# Shaping a nanobody against L-rhamnose mutarotase

The starting design is a nanobody that sits with all three CDR loops against a patch of strands and loops on its target, a bacterial L-rhamnose mutarotase.

Target sequence: MLRKAFVMQVYPDCHETYQQRHSPVWPELEQTLKAHGAHHYSIYLDEQRSLLFACVEIESEERWEAIAQTEICQRWWASMRELMPSNADNSPVSQPLKPVFYLE

Starting nanobody: QVQLQESGGGLVQPGGSLRLSCAASGTGALILNMGWYRQAPGKERELVASILLDDKLEYAESVEGRFTISRDNVKNTLYLQMNSLKPEDTAMYYCRDLVTRSWGQGTQVTVSS

Modelled complex:
Amino acid sequence: MLRKAFVMQVYPDCHETYQQRHSPVWPELEQTLKAHGAHHYSIYLDEQRSLLFACVEIESEERWEAIAQTEICQRWWASMRELMPSNADNSPVSQPLKPVFYLE
Amino acid sequence: QVQLQESGGGLVQPGGSLRLSCAASGTGALILNMGWYRQAPGKERELVASILLDDKLEYAESVEGRFTISRDNVKNTLYLQMNSLKPEDTAMYYCRDLVTRSWGQGTQVTVSS
């Protein structure tokens, strides 16, 4: 298992909508994430700074990266692009974080 | 409230250089997803350069190769290095936080012989 963390932003007027759309995410998206080996995927919001901090455990980089090629992920990104800074392919602008501590 | 303050504008001859600064302050003021815009008299504001959270850079075609956007997260400051300035670069220059959509008050750049 590899652990990944990354940071994103959400527009300040979209905090509630962002949360609602993850309560729950689309069932097919959930199934796709799990089928590609994602586990313990959590996202936290710093409301004051409009930052989203995400953590996930993945079985492999290759399977994780393959999620981006799925139709369901592309549809999910398109539905979310209005809420947050997004790349040309609709993926959210994100920055990987360096791991510094983990305790089981 | 993010507050943005531009500085570094002025009068310069064609071919000259200027460095613009944008200081960010206030609660939630981070230099993460930022842009420089400019507005010439009688024209709409246009994006000149942007830097995103992952350091992805974009430049307007008219300034590519001449302008460089950068940031210093220790000083919480956004920069625009403007080289090889031309008369058509004359405009009021604004920084913008692309997430909060806040604008600075602007700094005037005038390029004339």

Numbering runs sequentially along each chain, without an antibody scheme. In CDR1, binder T27, L30 and L32 rest against target Q48, R49 and Q9 respectively, and binder N33 hydrogen bonds to Q9. In CDR2, L52 lies on target V93, and L53 on target V7 and M8. In CDR3, V99 nestles among target Q9, Y11, P12 and P85, while binder R101 forms a salt bridge with target D13.

Every structure and binding change here comes from a computer's prediction of the interface, not from measurement.

## Trial 1

What happens if the binder takes L to Y at position 32? The mutation is expected to hurt. Leucine rests against target Q9, but with tyrosine the nanobody cannot be placed reliably. Perhaps the larger, rigid ring needs more room than this spot offers.

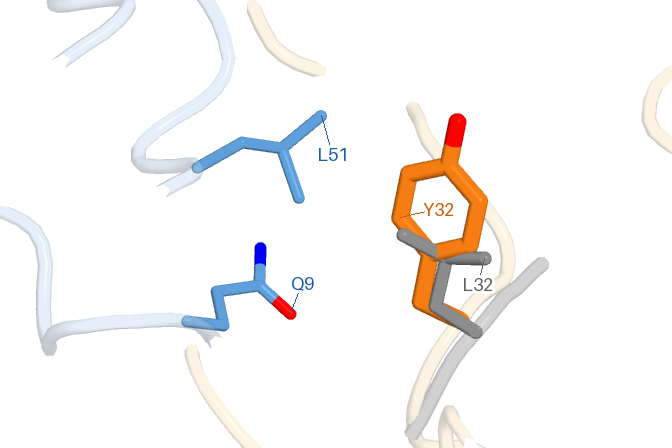
L to Y at position 32, with the old side chain gray, the new one orange, and target Q9 and L51 blue. Throughout, dashed lines are the polar contacts of just the one model drawn; some don't hold up in repeat predictions, and the text doesn't count them.

## Trial 2

How about G to Y at position 28 with V to F at position 99? This is a poorer predicted binder. G28 only grazes target Q48 and R49, while V99 fits among target Q9, Y11, P12 and P85. Either new ring might crowd its neighbours, but the variant's placement is too uncertain to tell.

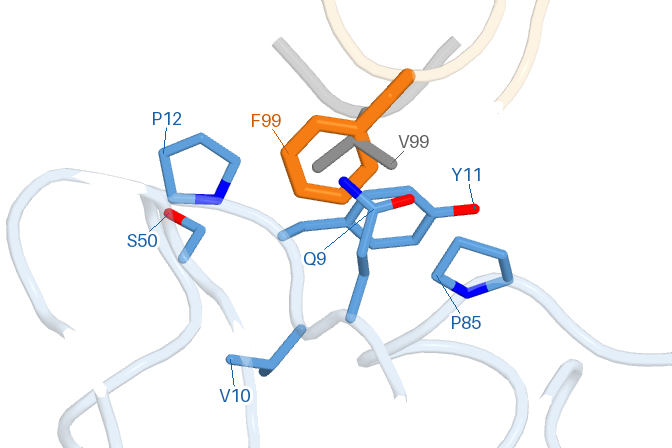
V to F at position 99, among target Q9, Y11, P12 and P85.

## Trial 3

What follows from L to Y at position 53 and L to G at position 98? Together they are expected to hurt. In the parent sequence, L53 covers target V7 and M8, and L98 brushes target Y11. The variant has no dependable binding position. Tyrosine may fit the strand badly, or glycine may loosen CDR3.

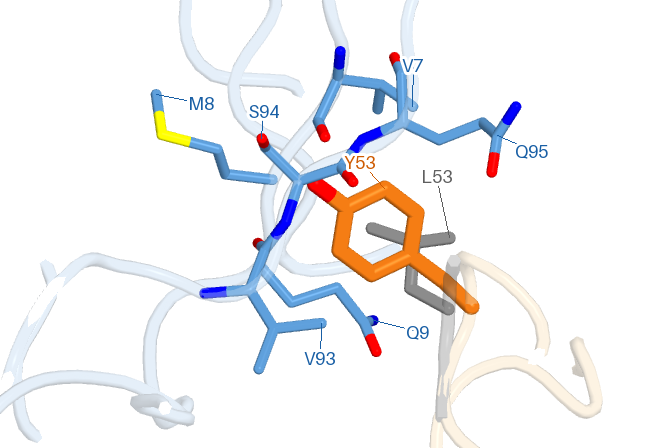
L to Y at position 53, overlaid on the earlier design's pose, near target V7 and M8.

## Trial 4

Where do L to I at position 53 and R to I at position 101 lead? They give a poorer predicted binder, whose placement is unclear. Isoleucine branches closer to the backbone than leucine, which could alter the fit on target V7 and M8. At position 101, it lacks the charge for a salt bridge with target D13.

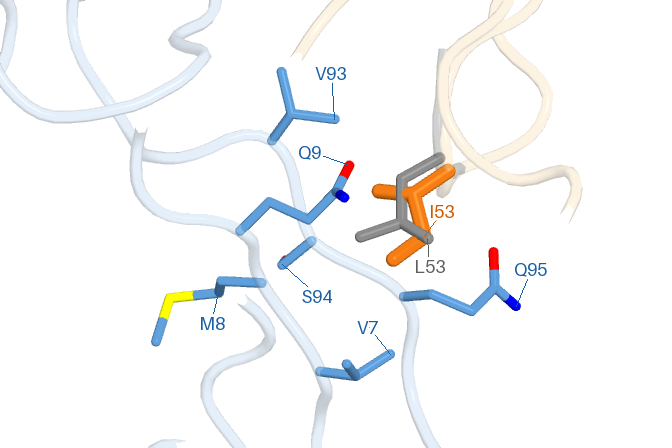
L to I at position 53, beside target V7, M8 and Q9.

## Trial 5

What would you expect from L to E at position 52 and R to S at position 101? The pair is expected to hurt. A negative charge replaces the leucine that lies on hydrophobic target V93, and target D13 loses its positive partner. Either could matter, and the new contacts cannot be read with confidence.

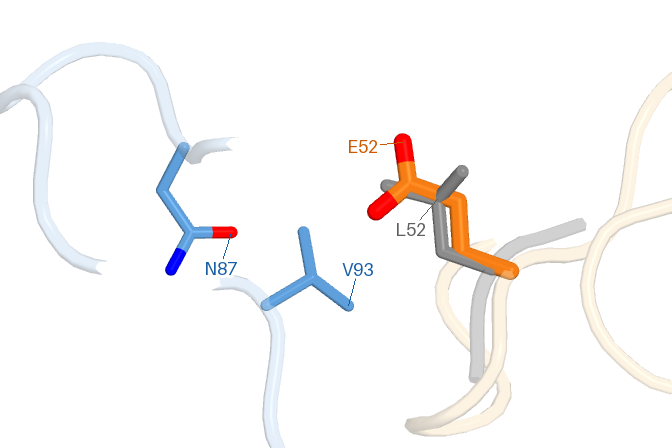
L to E at position 52, near target N87 and V93.

## Trial 6

How does the binder fare with L to M at position 32 and L to E at position 53? It becomes a poorer predicted binder. The two leucines meet the target strand from V7 to Q9, whereas the variant finds no convincing seat. Burying glutamate's charge there could be costly, although methionine may share the blame.

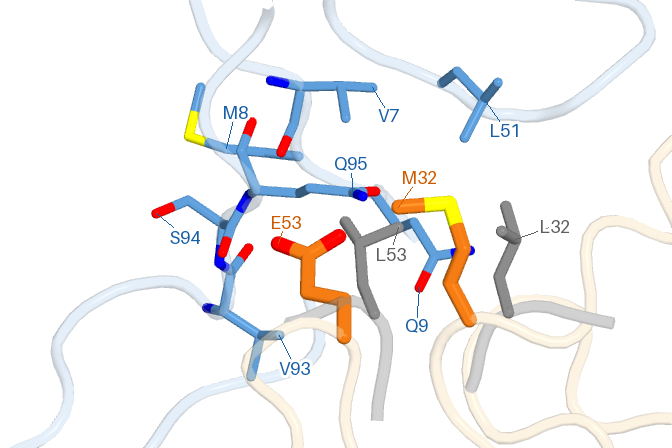
L to M at position 32 and L to E at position 53, with target V7, M8, Q9 and L51.

## Trial 7

And V to L at position 99 with R to Y at position 101? These mutations are also expected to hurt, so the starting design remains the parent sequence. Leucine may be too long for valine's niche by target Y11, and tyrosine offers target D13 no positive charge. With the docking uncertain, both explanations are inferences.

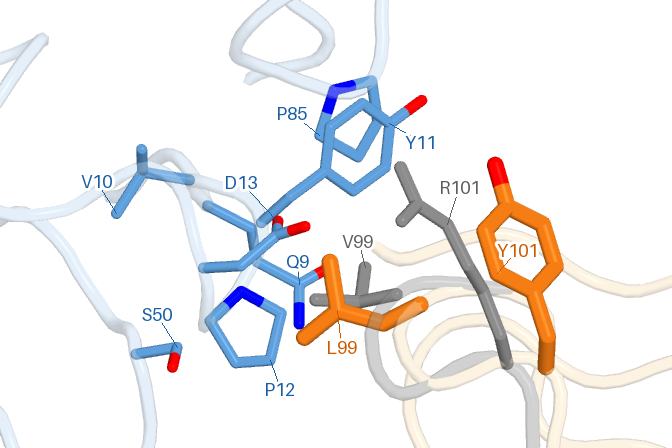
V to L at position 99 and R to Y at position 101, with target Q9, Y11, P12, D13 and P85.

## Trial 8

What do L to R at position 52 and T to I at position 100 do? They make a better predicted binder, which becomes the parent sequence. R52 keeps the contact with target V93 and adds a hydrogen bond to target N87, as suits a long carbon stem with a polar tip.

I100 skims target P12, as threonine does, and now S50 too, while binder R101 settles against target Y11. The hydrogen bond is a plausible source of the gain, but neither mutation is tested alone.

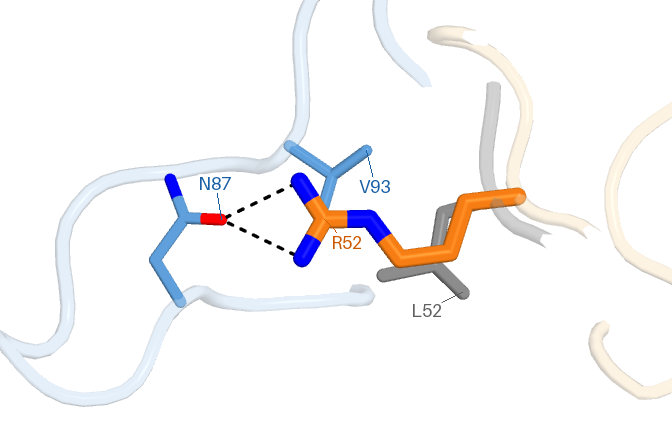
L to R at position 52, near target N87 and V93.

## Trial 9

Do I to V at position 100 and R to K at position 101 make a difference? They do, and it is expected to hurt. V100 retains a light touch on target P12 but loses S50. Arginine leans on target Y11, whereas K101 makes no lasting target contact, suggesting that positive charge alone may not be enough here.

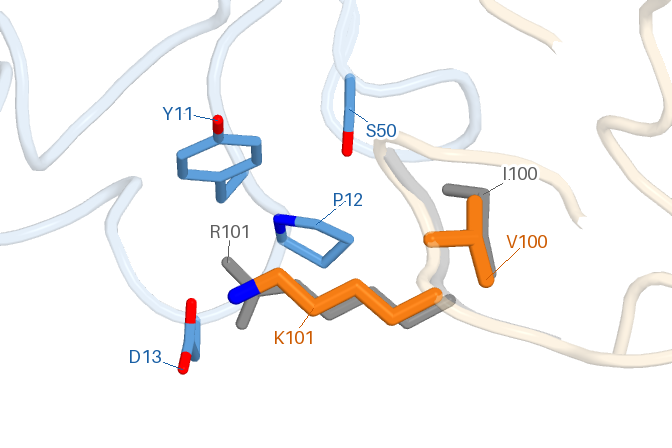
I to V at position 100 and R to K at position 101, with target Y11, P12, D13 and S50.

## Trial 10

What about G to N at position 28? Predicted binding is about the same, and the parent sequence keeps its glycine. Where glycine hardly reaches target Q48 and R49, asparagine rests against R49. Closer contact does not always bring a predicted gain.

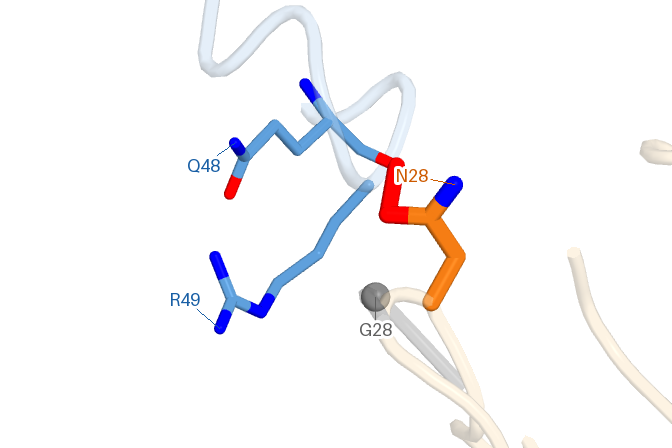
G to N at position 28, beside target Q48 and R49.

## Trial 11

How do L to M at position 53 and D to Y at position 54 play out? The result is a far poorer predicted binder. In the parent sequence, L53 lies on target V7 and M8, and D54 on target V93. The variant cannot be positioned with confidence, perhaps because a flexible chain and a bulky ring together spoil the fit of CDR2.

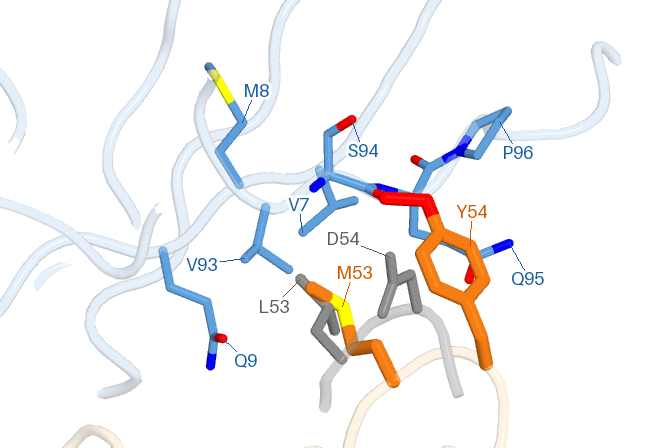
L to M at position 53 and D to Y at position 54, with target V7, M8 and V93.

## Trial 12

What comes of L to T at position 30? It is expected to help, and T30 joins the parent sequence. Both side chains lie against target R49, so the contacts do not explain the gain. A smaller, polar residue may simply suit that charged neighbour better.

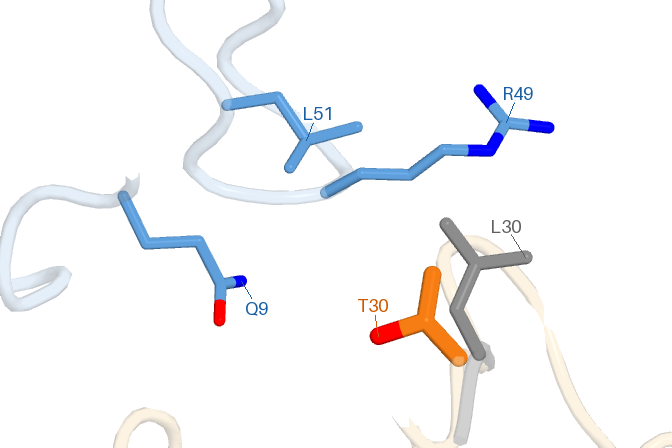
L to T at position 30, near target Q9, R49 and L51.

## Trial 13

What if L to Y at position 53 comes with I to K at position 100? This is expected to hurt greatly. The variant gives up the leucine on target V7 and M8 and adds a charge where I100 brushes target P12 and S50. No trustworthy arrangement emerges. Tyrosine at 53 again accompanies a loss, but again has a partner.

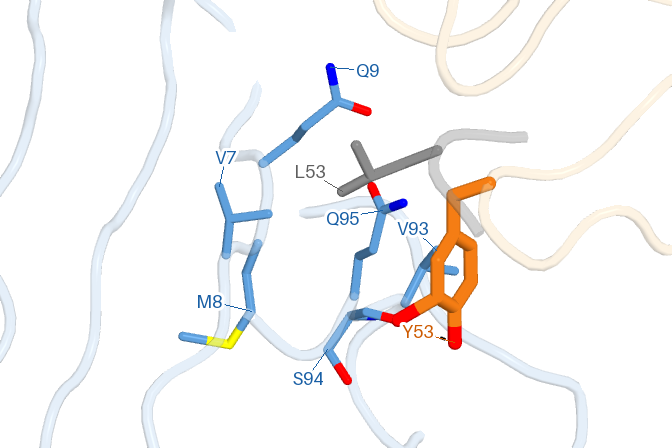
L to Y at position 53, beside target V7, M8 and Q9.

## Trial 14

Where do R to I at position 52 and R to W at position 101 take us? To a much poorer predicted binder, with an unresolved placement. Isoleucine's side chain cannot supply the hydrogen bond to target N87, and tryptophan may be too bulky for arginine's place against target Y11.

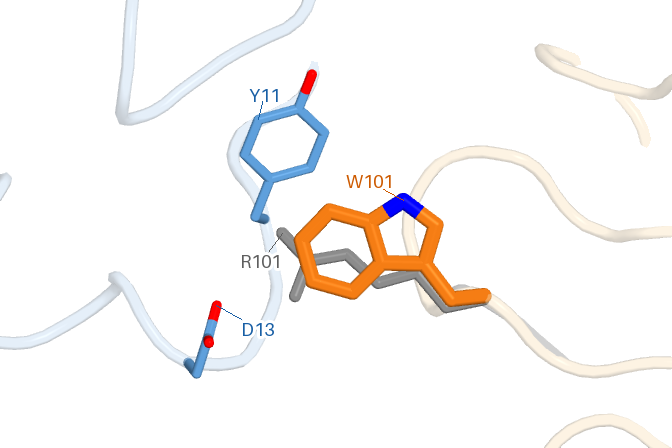
R to W at position 101, overlaid on the earlier design's pose, near target Y11 and D13.

## Trial 15

What happens with G to N at position 28 and N to S at position 33? The pair is expected to help, and both enter the parent sequence. In place of glycine's faint touch, N28 lies against target Q48 and R49 and hydrogen bonds to both. S33 preserves the hydrogen bond to target Q9.

Elsewhere, binder L53 gains contact with target Q9, while binder T27 and T30 lose their close contacts with Q48 and R49. Since N28 alone is neutral in trial 10, the shorter S33, or the T30 acquired since, may let CDR1 settle differently.

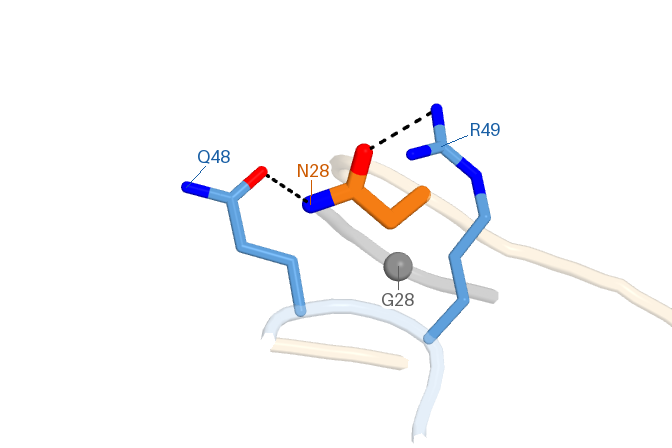
G to N at position 28, with target Q48 and R49.

## Trial 16

How would you judge L to F at position 32 with R to L at position 101? The variant is a poorer predicted binder. L32 now only grazes target Q9 and L51, and phenylalanine presses more fully on L51. However, L101 keeps neither arginine's contact with target Y11 nor its salt bridge to D13, which may outweigh anything the ring adds.

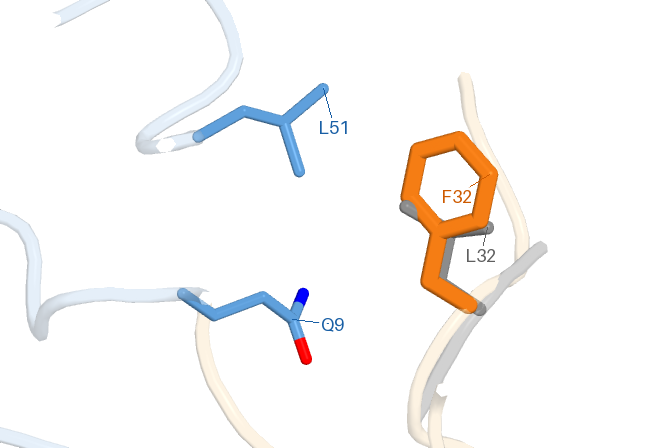
L to F at position 32, near target Q9 and L51.

## Trial 17

What do R to L at position 52 and I to T at position 100 bring? Restoring these starting residues is expected to hurt, so the parent sequence stands. L52 still meets target V93 but lacks the hydrogen bond to N87. T100 brushes only target P12, and binder N28 sits less closely against target Q48. This agrees with trial 8, again without separating the two positions.

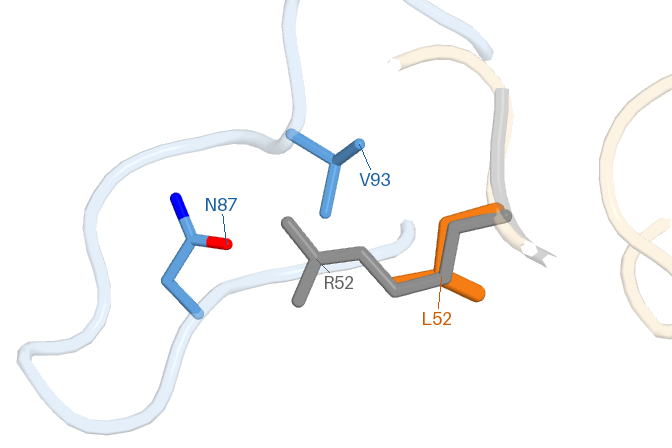
R to L at position 52, beside target N87 and V93.

## What this target wants

The best design is the one from trial 15, carrying N28, T30, S33, R52 and I100. It is a far better predicted binder than the start, with an interface modelled at moderate confidence.

Final nanobody: QVQLQESGGGLVQPGGSLRLSCAASGTNATILSMGWYRQAPGKERELVASIRLDDKLEYAESVEGRFTISRDNVKNTLYLQMNSLKPEDTAMYYCRDLVIRSWGQGTQVTVSS

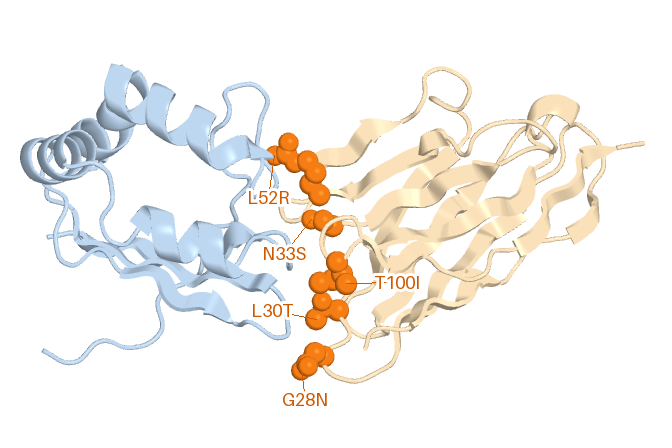
The whole final complex, with the target pale blue, the binder pale orange, and side chains that differ from the start as orange spheres.

In CDR1, the predictions favor compact polar residues: threonine at 30, and asparagine at 28 together with serine at 33. N28 hydrogen bonds to target Q48 and R49, and S33 to target Q9.

In CDR2, they favor arginine at 52, spanning target V93 and N87, though its benefit is seen only alongside binder I100. Leucine at 53 covers the target strand from V7 to Q9, and aspartate at 54 rests on target V93. In CDR3, they favor a small valine at 99 against target Q9 and Y11, and arginine at 101 to reach both target Y11 and D13.

The predictions argue against tyrosine at 32 and, more tentatively, against aromatic rings at the other positions tried. Every replacement of binder L53, V99 or R101 also accompanies poorer predicted binding, even a conservative one. Each comes with a second mutation, so the case for keeping these residues rests on a repeated pattern rather than an isolated test.